Biochemist: How does a nanobody grip a site made mostly of loops, where hydrophobic side chains lie among charges and polar backbone groups? The target is an NAD(P)-binding protein from Mycenaceae.

Target sequence: MSESSQTVLVVGASRGIGLALVEQLAATAGTRTLGTVRTASSELAGRLPNVTFLPLDISSEESVAAAAASVPELDILIVNAGMGSRDPVTTTSTEKLATYLDVNVLGPHRVLRAFLPALRKGKSKKIAFISSSSGSLEIQATPTSIGLAGCYGTSKTALNMLMVQASNELNRAGEGFAVISIHPGWVATDMGNAHGPGGMPPADSARQMLELIGKVDTSKSGAFYRFDGEKMPW

Starting nanobody: QVQLVESGGGLVQAGGSLRLSCVVSGSTFSMNTMGWYRQAPGKQRELVAAIDPRRYTLYVDSVKGRFTISKDNAKKTVYLQMNSLKPEDTADYFCNLEQYDGRVKDVWGQGTQVTVSS

Computed backbone of the complex, before any changes:
């Protein structure tokens, strides 16, 4: 019925949260699962034969366009590709900040633009950007802010505005999109561990985020959520 | 409903130590920033220490090197180890949890009194 056929793309699916997302999507009846990786992996393809892996370098317009050409129709886009570390704004080079912006903002923008034609042909019309509480201005400005979101947080704030603008433009056009950003929590991955030890299993975060994405519609578009559906401050 | 219950306050001589505990119920404890605040008579409540989900910590200058904030996710408990206590540390100490509902909302405990005698 409504779940009998839908196509979902996870951008940034080689490890961590992205891998957990495609693993769970591949186990969901009626779902065609696509995942992007920078470099083809026969190990991943063999382990997840029900996932179609596409090469995609988020920093390359040409690479993103090539991947989009192979996806004529798409229901749900999940943009998980990003980089993060503890880089304070006062001591980190402008060149490194530019790299954060290229990967965490321009990358998602390249992906959005390239896959929007396919999403317009799809039925569900959902876009989720994996963001961070590090990009919440309200949280980062509190007295209890540990204050070390730095360049990473700067880039995630910009990503949140990109999401809001995409939602506004598509909704003004009456296209029926649900566009959100999601803080995945502190997840036990290479990126999450760079900010400190411990975290929830990637599978727990992925499960909750997929439940959230399944429930959102146009009325919820343009909002920033935590993995469990709690509305995040800007 | 989130509830915070502090314990461990009391009377101690200057130079002594106390360990405050705050047990949290009704929340996803491990994914929230928590803190300790204090309020001396006639003064505003002030931040003492904070710990985030990554266990990164923040201390105000007046307590650095003397106080240590920590947490135990399994027990849903945040601690404040207070060493080398001074009469100036005399205050009601409050546990705080940052909760969200489209904005930052602070959840507070009832407080525990710390009195440091000279």
């Amino acid at each position: 019925m409504s779940e009998s056929s839908q196509t979902v793309l996870v951008v940034g699916a080689s490890r961590g949260i992205g891998l957990a997302l495609v693993e769970q999507l591949a186990a969901t009846a009626g779902t065609r699962t696509l995942g992007t990786v920078r470099t083809a992996s026969s190990e991943l393809a063999g382990r997840l034969p029900n996932v179609t892996f596409l090469p995609l370098d988020i920093s390359s317009e040409e690479s993103v366009a090539a991947a989009a050409a192979s996806v004529p129709e798409l229901d749900i886009l999940i943009v998980n590709a990003g980089m993060g570390s503890r880089d304070p704004v006062t001591t980190t080079s402008t060149e490194k900040l530019a790299t954060y912006l290229d990967v965490n903002v321009l990358g998602p923008h390249r992906v959005l633009r390239a896959f929007l034609p396919a999403l317009r042909k799809g039925k569900s019309k959902k876009i989720a950007f994996i963001s961070s509480s590090s990009g919440s201005l309200e949280i980062q400005a509190t007295p209890t802010s540990i204050g070390l979101a730095g360049c990473y947080g700067t880039s995630k704030t910009a990503l949140n505005m990109l999401m809001v603008q995409a939602s506004n433009e598509l909704n003004r056009a009456g296209e029926g999109f649900a566009v959100i950003s999601i803080h995945p929590g502190w997840v036990a991955t290479d990126m999450g561990n760079a900010h400190g030890p411990g975290g929830m299993p990637p599978a727990d975060s992925a499960r909750q985020m997929l439940e959230l994405i399944g429930k959102v519609d146009t009325s919820k578009s343009g909002a920033f959520y935590r993995f469990d559906g709690e509305k995040m401050p800007w | 409903q989130v509830q915070l219950v502090e314990s461990g306050g009391g009377l101690v001589q200057a130079g002594g130590s106390l360990r405050l505990s705050c047990v949290v119920s009704g929340s996803t404890f491990s994914m929230n920033t928590m803190g300790w605040y204090r309020q001396a008579p006639g003064k505003q409540r002030e931040l003492v220490a904070a710990i985030d989900p990554r266990r990164y910590t923040l201390y105000v200058d007046s307590v650095k090197g003397r106080f240590t904030i920590s947490k135990d996710n399994a027990k849903k408990t945040v601690y404040l180890q207070m060493n080398s206590l001074k009469p100036e540390d005399t205050a009601d100490y409050f546990c705080n949890l940052e909760q969200y509902d489209g904005r930052v909302k602070d959840v507070w405990g009832q407080g525990t009194q710390v009195t440091v005698s000279s």

Structural biologist: It has to cover the greasy surfaces while finding partners for any polar groups it buries. All the structures and outcomes here are computed predictions, judged at the interface, rather than measurements. Numbering is sequential along each chain, with no antibody scheme.

Biochemist: What happens with the nanobody mutations D52W and D101A?

Structural biologist: Asp52 in CDR2 rests against target Ile146, and Asp101 in CDR3 grazes target Lys231. Predicted binding is greatly reduced, and no reliable pose emerges. Tryptophan may be too bulky here, but either mutation could be responsible.

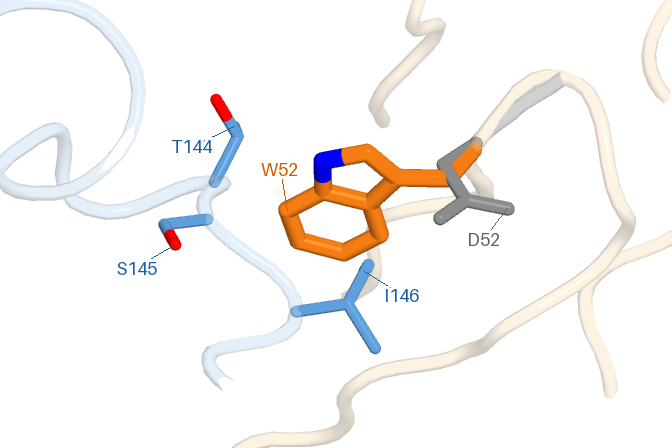
D52W overlaid on the earlier pose near target Thr144 and Ile146, with the old side chain gray, the new one orange and target residues blue. The close-ups each come from a single predicted structure, whose polar contacts are dashed; the text counts only contacts that most of the models share.

Biochemist: And M31F, in CDR1?

Structural biologist: Met31 lies against the target's Trp186, Met200 and Phe227. The mutation is predicted to be harmful. The complex cannot be placed with confidence, so I can only suggest that a rigid ring fits this patch less well than a flexible chain.

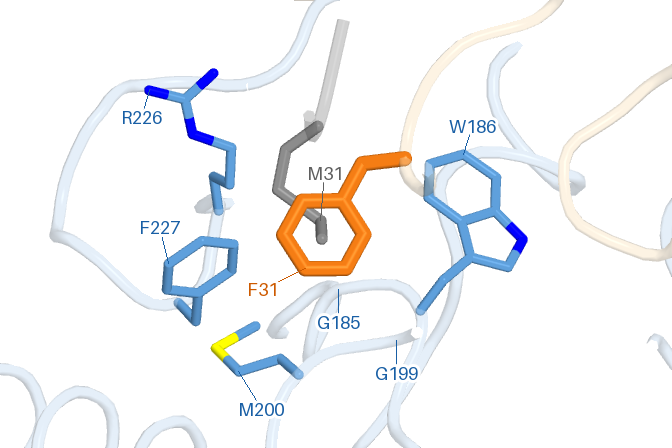
M31F beside target Trp186, Met200 and Phe227.

Biochemist: What about M31E with R55F?

Structural biologist: Met31 has those same hydrophobic neighbors, while Arg55 in CDR2 just reaches target Pro197. Predicted binding is improved, and this becomes the working design. Glu31 contacts target Gly185 and Phe227 and hydrogen-bonds to the Trp186 backbone, while Phe55 settles against Pro197. Either gain might outweigh the hydrogen bond lost between binder Glu98 and target Thr142.

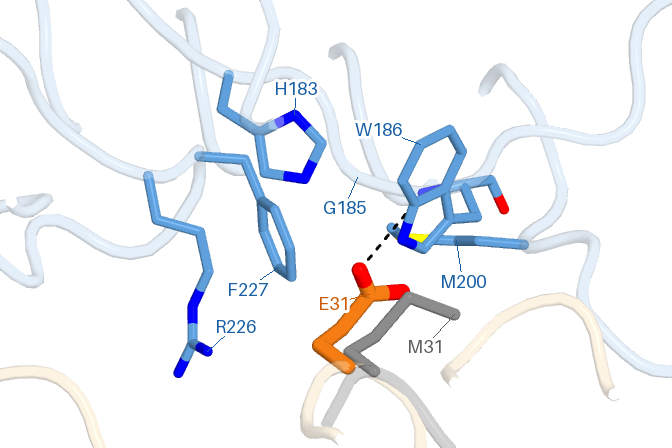
M31E among target Gly185, Trp186 and Phe227.

Biochemist: From there, how do D52Y and G102V fare?

Structural biologist: Asp52 touches target Ile146, and Gly102 in CDR3 shares a backbone-to-backbone hydrogen bond with target Lys231. The pair is predicted to be strongly deleterious, leaving no trustworthy pose. Tyrosine could crowd its neighbors, or valine could distort the backbone pairing.

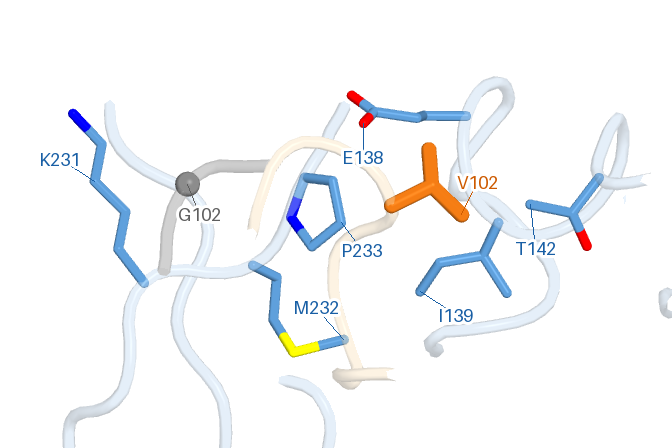
G102V overlaid on the earlier pose near target Lys231, Met232 and Pro233.

Biochemist: Suppose the step is T28D with Y56T.

Structural biologist: Thr28 in CDR1 hydrogen-bonds to target Arg226, and Tyr56 in CDR2 leans on target Arg86 and Ile146. Predicted binding is reduced. Asp28 forms a salt bridge with Arg226 but also approaches the target's negative Asp228. Thr56 contacts target Ile146 and Leu148 but loses Arg86. Repulsion or that lost contact may be the cost, even though binder Glu98 regains its bond to Thr142.

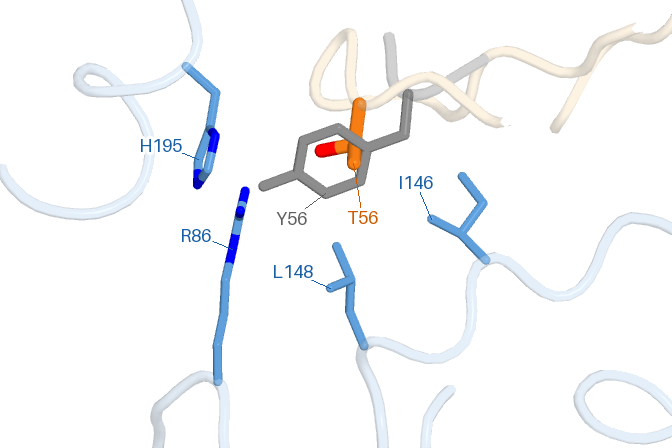
Y56T with target Arg86, Ile146 and Leu148.

Biochemist: What does adding a hydroxyl through F55Y do?

Structural biologist: Phe55 sits against target Pro197. Predicted binding is essentially unchanged, and the working design keeps phenylalanine. Tyr55 only brushes the proline, which suggests that snug packing there is not critical.

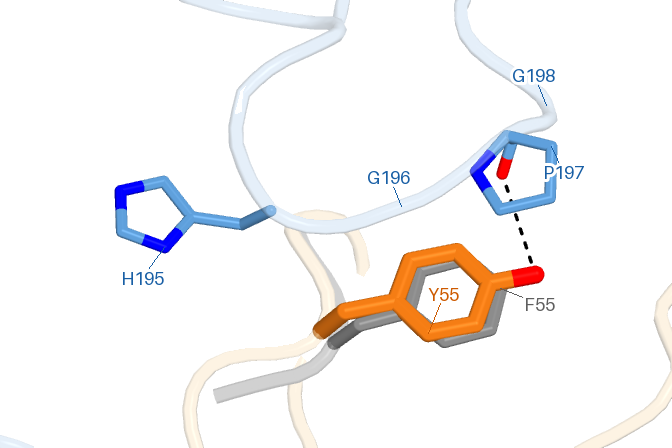
F55Y near target His195 and Pro197.

Biochemist: And L58R, further along CDR2?

Structural biologist: Leu58 contacts target Thr144. This mutation is predicted to be beneficial and is carried forward. Arg58 hydrogen-bonds to the backbone of target Pro143 and Ser145. Elsewhere, binder Tyr37 meets Thr144, and binder Glu98 recovers its bond to target Thr142. Arginine's long reach and hydrogen-bond donors probably suit this loop's carbonyls.

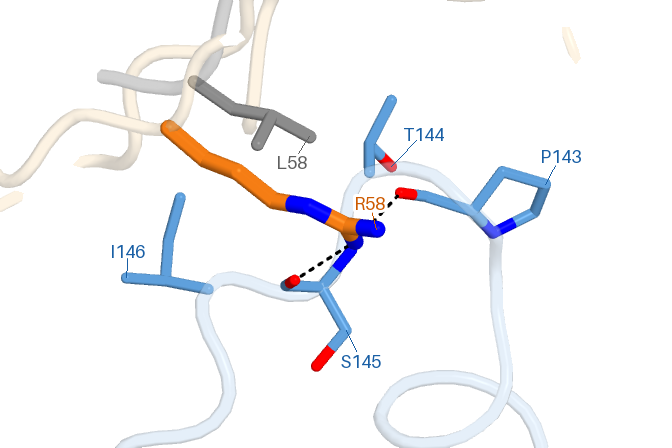
L58R alongside the target loop from Pro143 to Ile146.

Biochemist: What about T57L, next door?

Structural biologist: Thr57 makes only glancing contact with target Ile146. Predicted binding is reduced, so threonine stays. Leu57 makes the same marginal contact, and the interface offers no clear explanation.

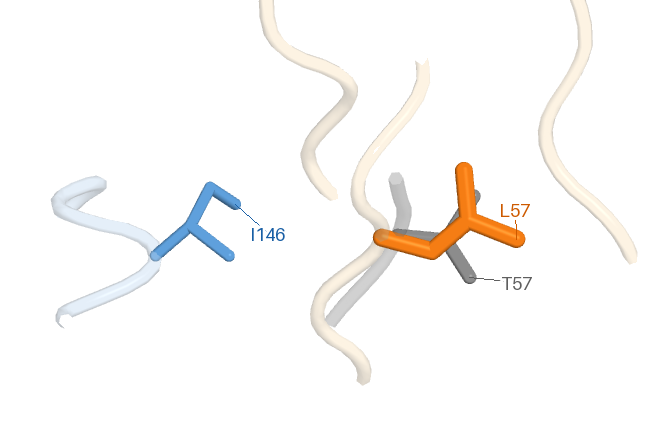
T57L near target Ile146.

Biochemist: How does the reversion E31M do together with R54E?

Structural biologist: Glu31 touches target Gly185 and Phe227 and bonds to the Trp186 backbone, while Arg54 in CDR2 lies against that tryptophan. The step is predicted to be harmful. Met31 contacts target Met200 and Phe227 but lacks the backbone bond. Glu54 keeps the Trp186 contact, adds a hydrogen bond to it and forms a salt bridge with target Arg86. Those look attractive, so losing Glu31 may be the problem, though the pair cannot establish that.

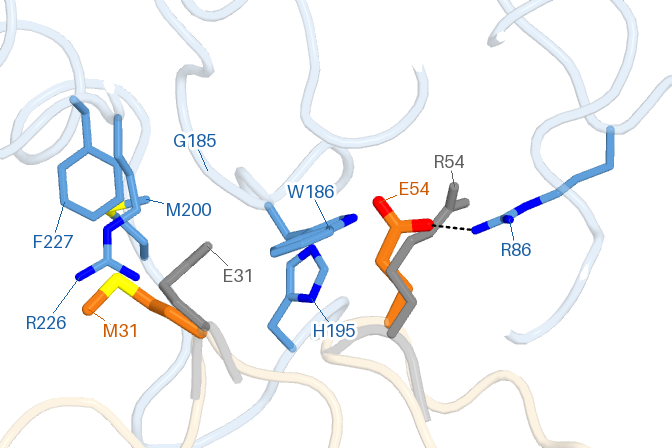
E31M and R54E with target Arg86, Trp186, Met200 and Phe227.

Biochemist: What if T28I is paired with G102V?

Structural biologist: Thr28 now only skims target Arg226 and Asp228, while Gly102 still bonds to the backbone of target Lys231. Predicted binding is sharply reduced, with no dependable pose. Valine at 102 is common to two large setbacks, making it the likelier culprit, although it never appears alone.

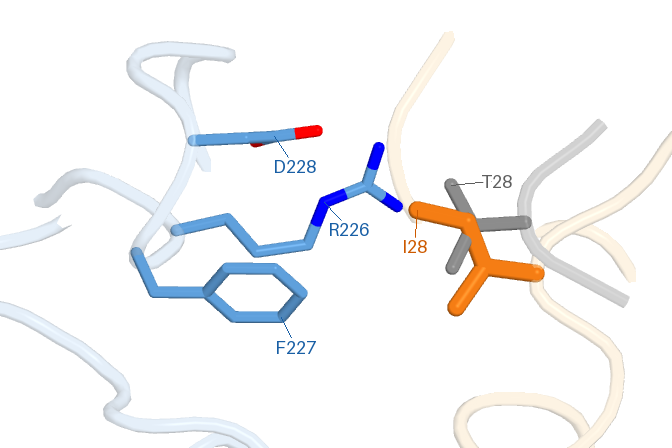
T28I beside target Arg226, Phe227 and Asp228.

Biochemist: And F55H with R58Y?

Structural biologist: Phe55 rests on target Pro197, and Arg58 bonds to the backbone of target Pro143 and Ser145. Together the mutations are predicted to be very harmful. His55 gains a hydrogen bond to the Pro197 backbone and binder Thr33 meets target Thr144, but Tyr58 merely grazes target Ile146. Losing arginine's backbone bonds is a plausible cause, given the effect of L58R alone.

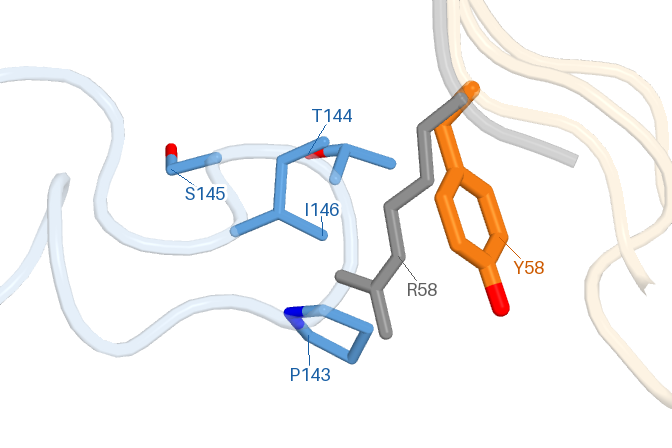
R58Y facing target Pro143, Ser145 and Ile146.

Biochemist: What comes of D52N?

Structural biologist: Asp52 still sits against target Ile146. The swap is predicted to be deleterious. Asn52 preserves that contact, but binder Pro53 loses its contact with target Trp186. Since the size hardly changes, the carboxylate may help hold CDR2 in shape.

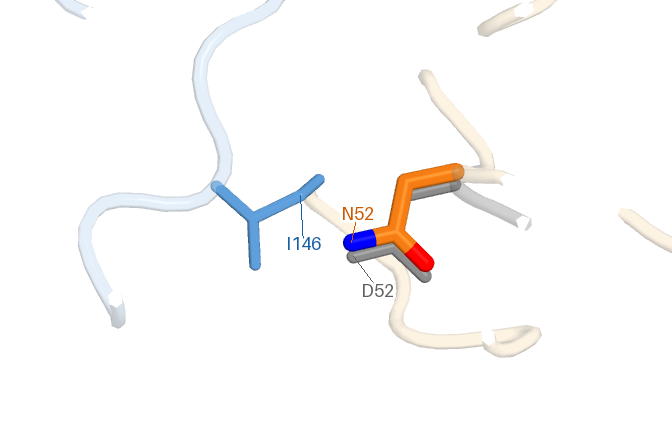
D52N next to target Ile146.

Biochemist: How about G102P?

Structural biologist: Gly102 pairs its backbone with that of target Lys231. Predicted binding is greatly reduced, and the nanobody has no convincing placement. Proline lacks an amide hydrogen and, like valine, restricts backbone angles, so this position probably needs glycine's flexibility or small size.

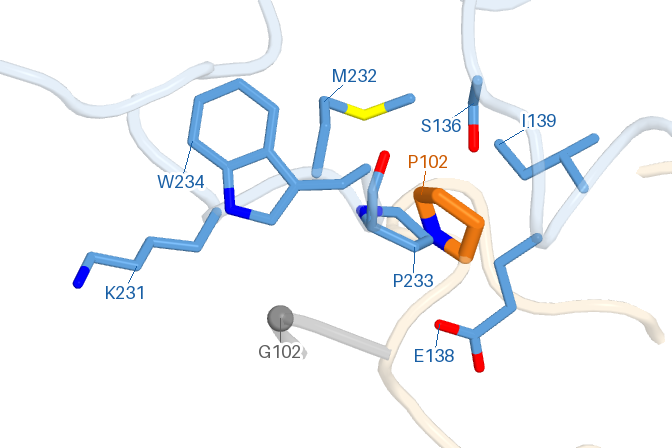
G102P overlaid on the earlier pose near target Glu138, Lys231 and Pro233.

Biochemist: And Y56D with D101S?

Structural biologist: In the working design, Tyr56 hydrogen-bonds to target Arg86 and lies against it, Ile146 and Leu148. Asp101 is close to the target's similarly charged Glu230. Predicted binding is improved, and both mutations are kept. Asp56 forms a salt bridge with Arg86 and still touches Leu148, Ser101 lightly brushes target Glu230 and Lys231, and binder Arg58 picks up Ile146. Better charge matching is the likely reason, but neither mutation can take the credit alone.

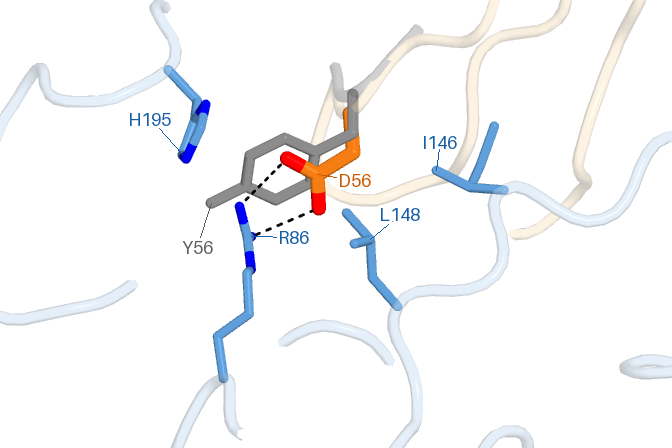
Y56D among target Arg86, Ile146 and Leu148.

Biochemist: Which design comes out best overall?

Structural biologist: That one, carrying M31E, R55F, Y56D, L58R and D101S. Its predicted binding is greatly improved over the start, and its interface is modelled with confidence.

Final nanobody: QVQLVESGGGLVQAGGSLRLSCVVSGSTFSENTMGWYRQAPGKQRELVAAIDPRFDTRYVDSVKGRFTISKDNAKKTVYLQMNSLKPEDTADYFCNLEQYSGRVKDVWGQGTQVTVSS

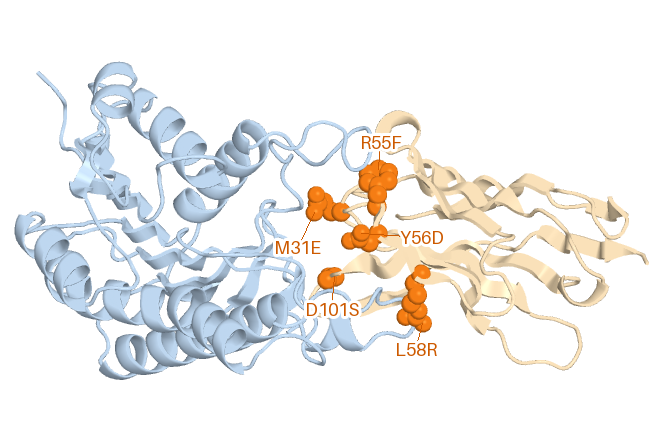
The final complex, with the target pale blue, the nanobody pale orange and the side chains that differ from the start as orange spheres.

Biochemist: So what does this target want from a binder?

Structural biologist: The predictions favor hydrogen bonds to its loop backbones. The clearest cases are arginine at binder position 58, reaching target Pro143 and Ser145, and glycine at 102, pairing with target Lys231. Aspartate is preferred at 52, beside target Ile146. With evidence only from paired mutations, they also favor glutamate at 31 for the target's Trp186 backbone, aspartate at 56 facing its Arg86, and neutral serine at 101 near its Glu230. At 55, phenylalanine and tyrosine do about equally well.

Several unmutated binder residues complete the modelled interface, though their preferences are untested. Tyr37, Ala50 and Glu98 meet target Thr144, Pro53 meets target Trp186, and Tyr100 and Val104 cover target Ile139 and Pro233.

The predictions argue against phenylalanine at 31, asparagine at 52, leucine at 57 and proline at 102 and, less directly, against large rings at 52 or 58 and valine at 102. A new salt bridge is no guarantee either: weigh it against nearby like charges and whatever contacts the same step gives up.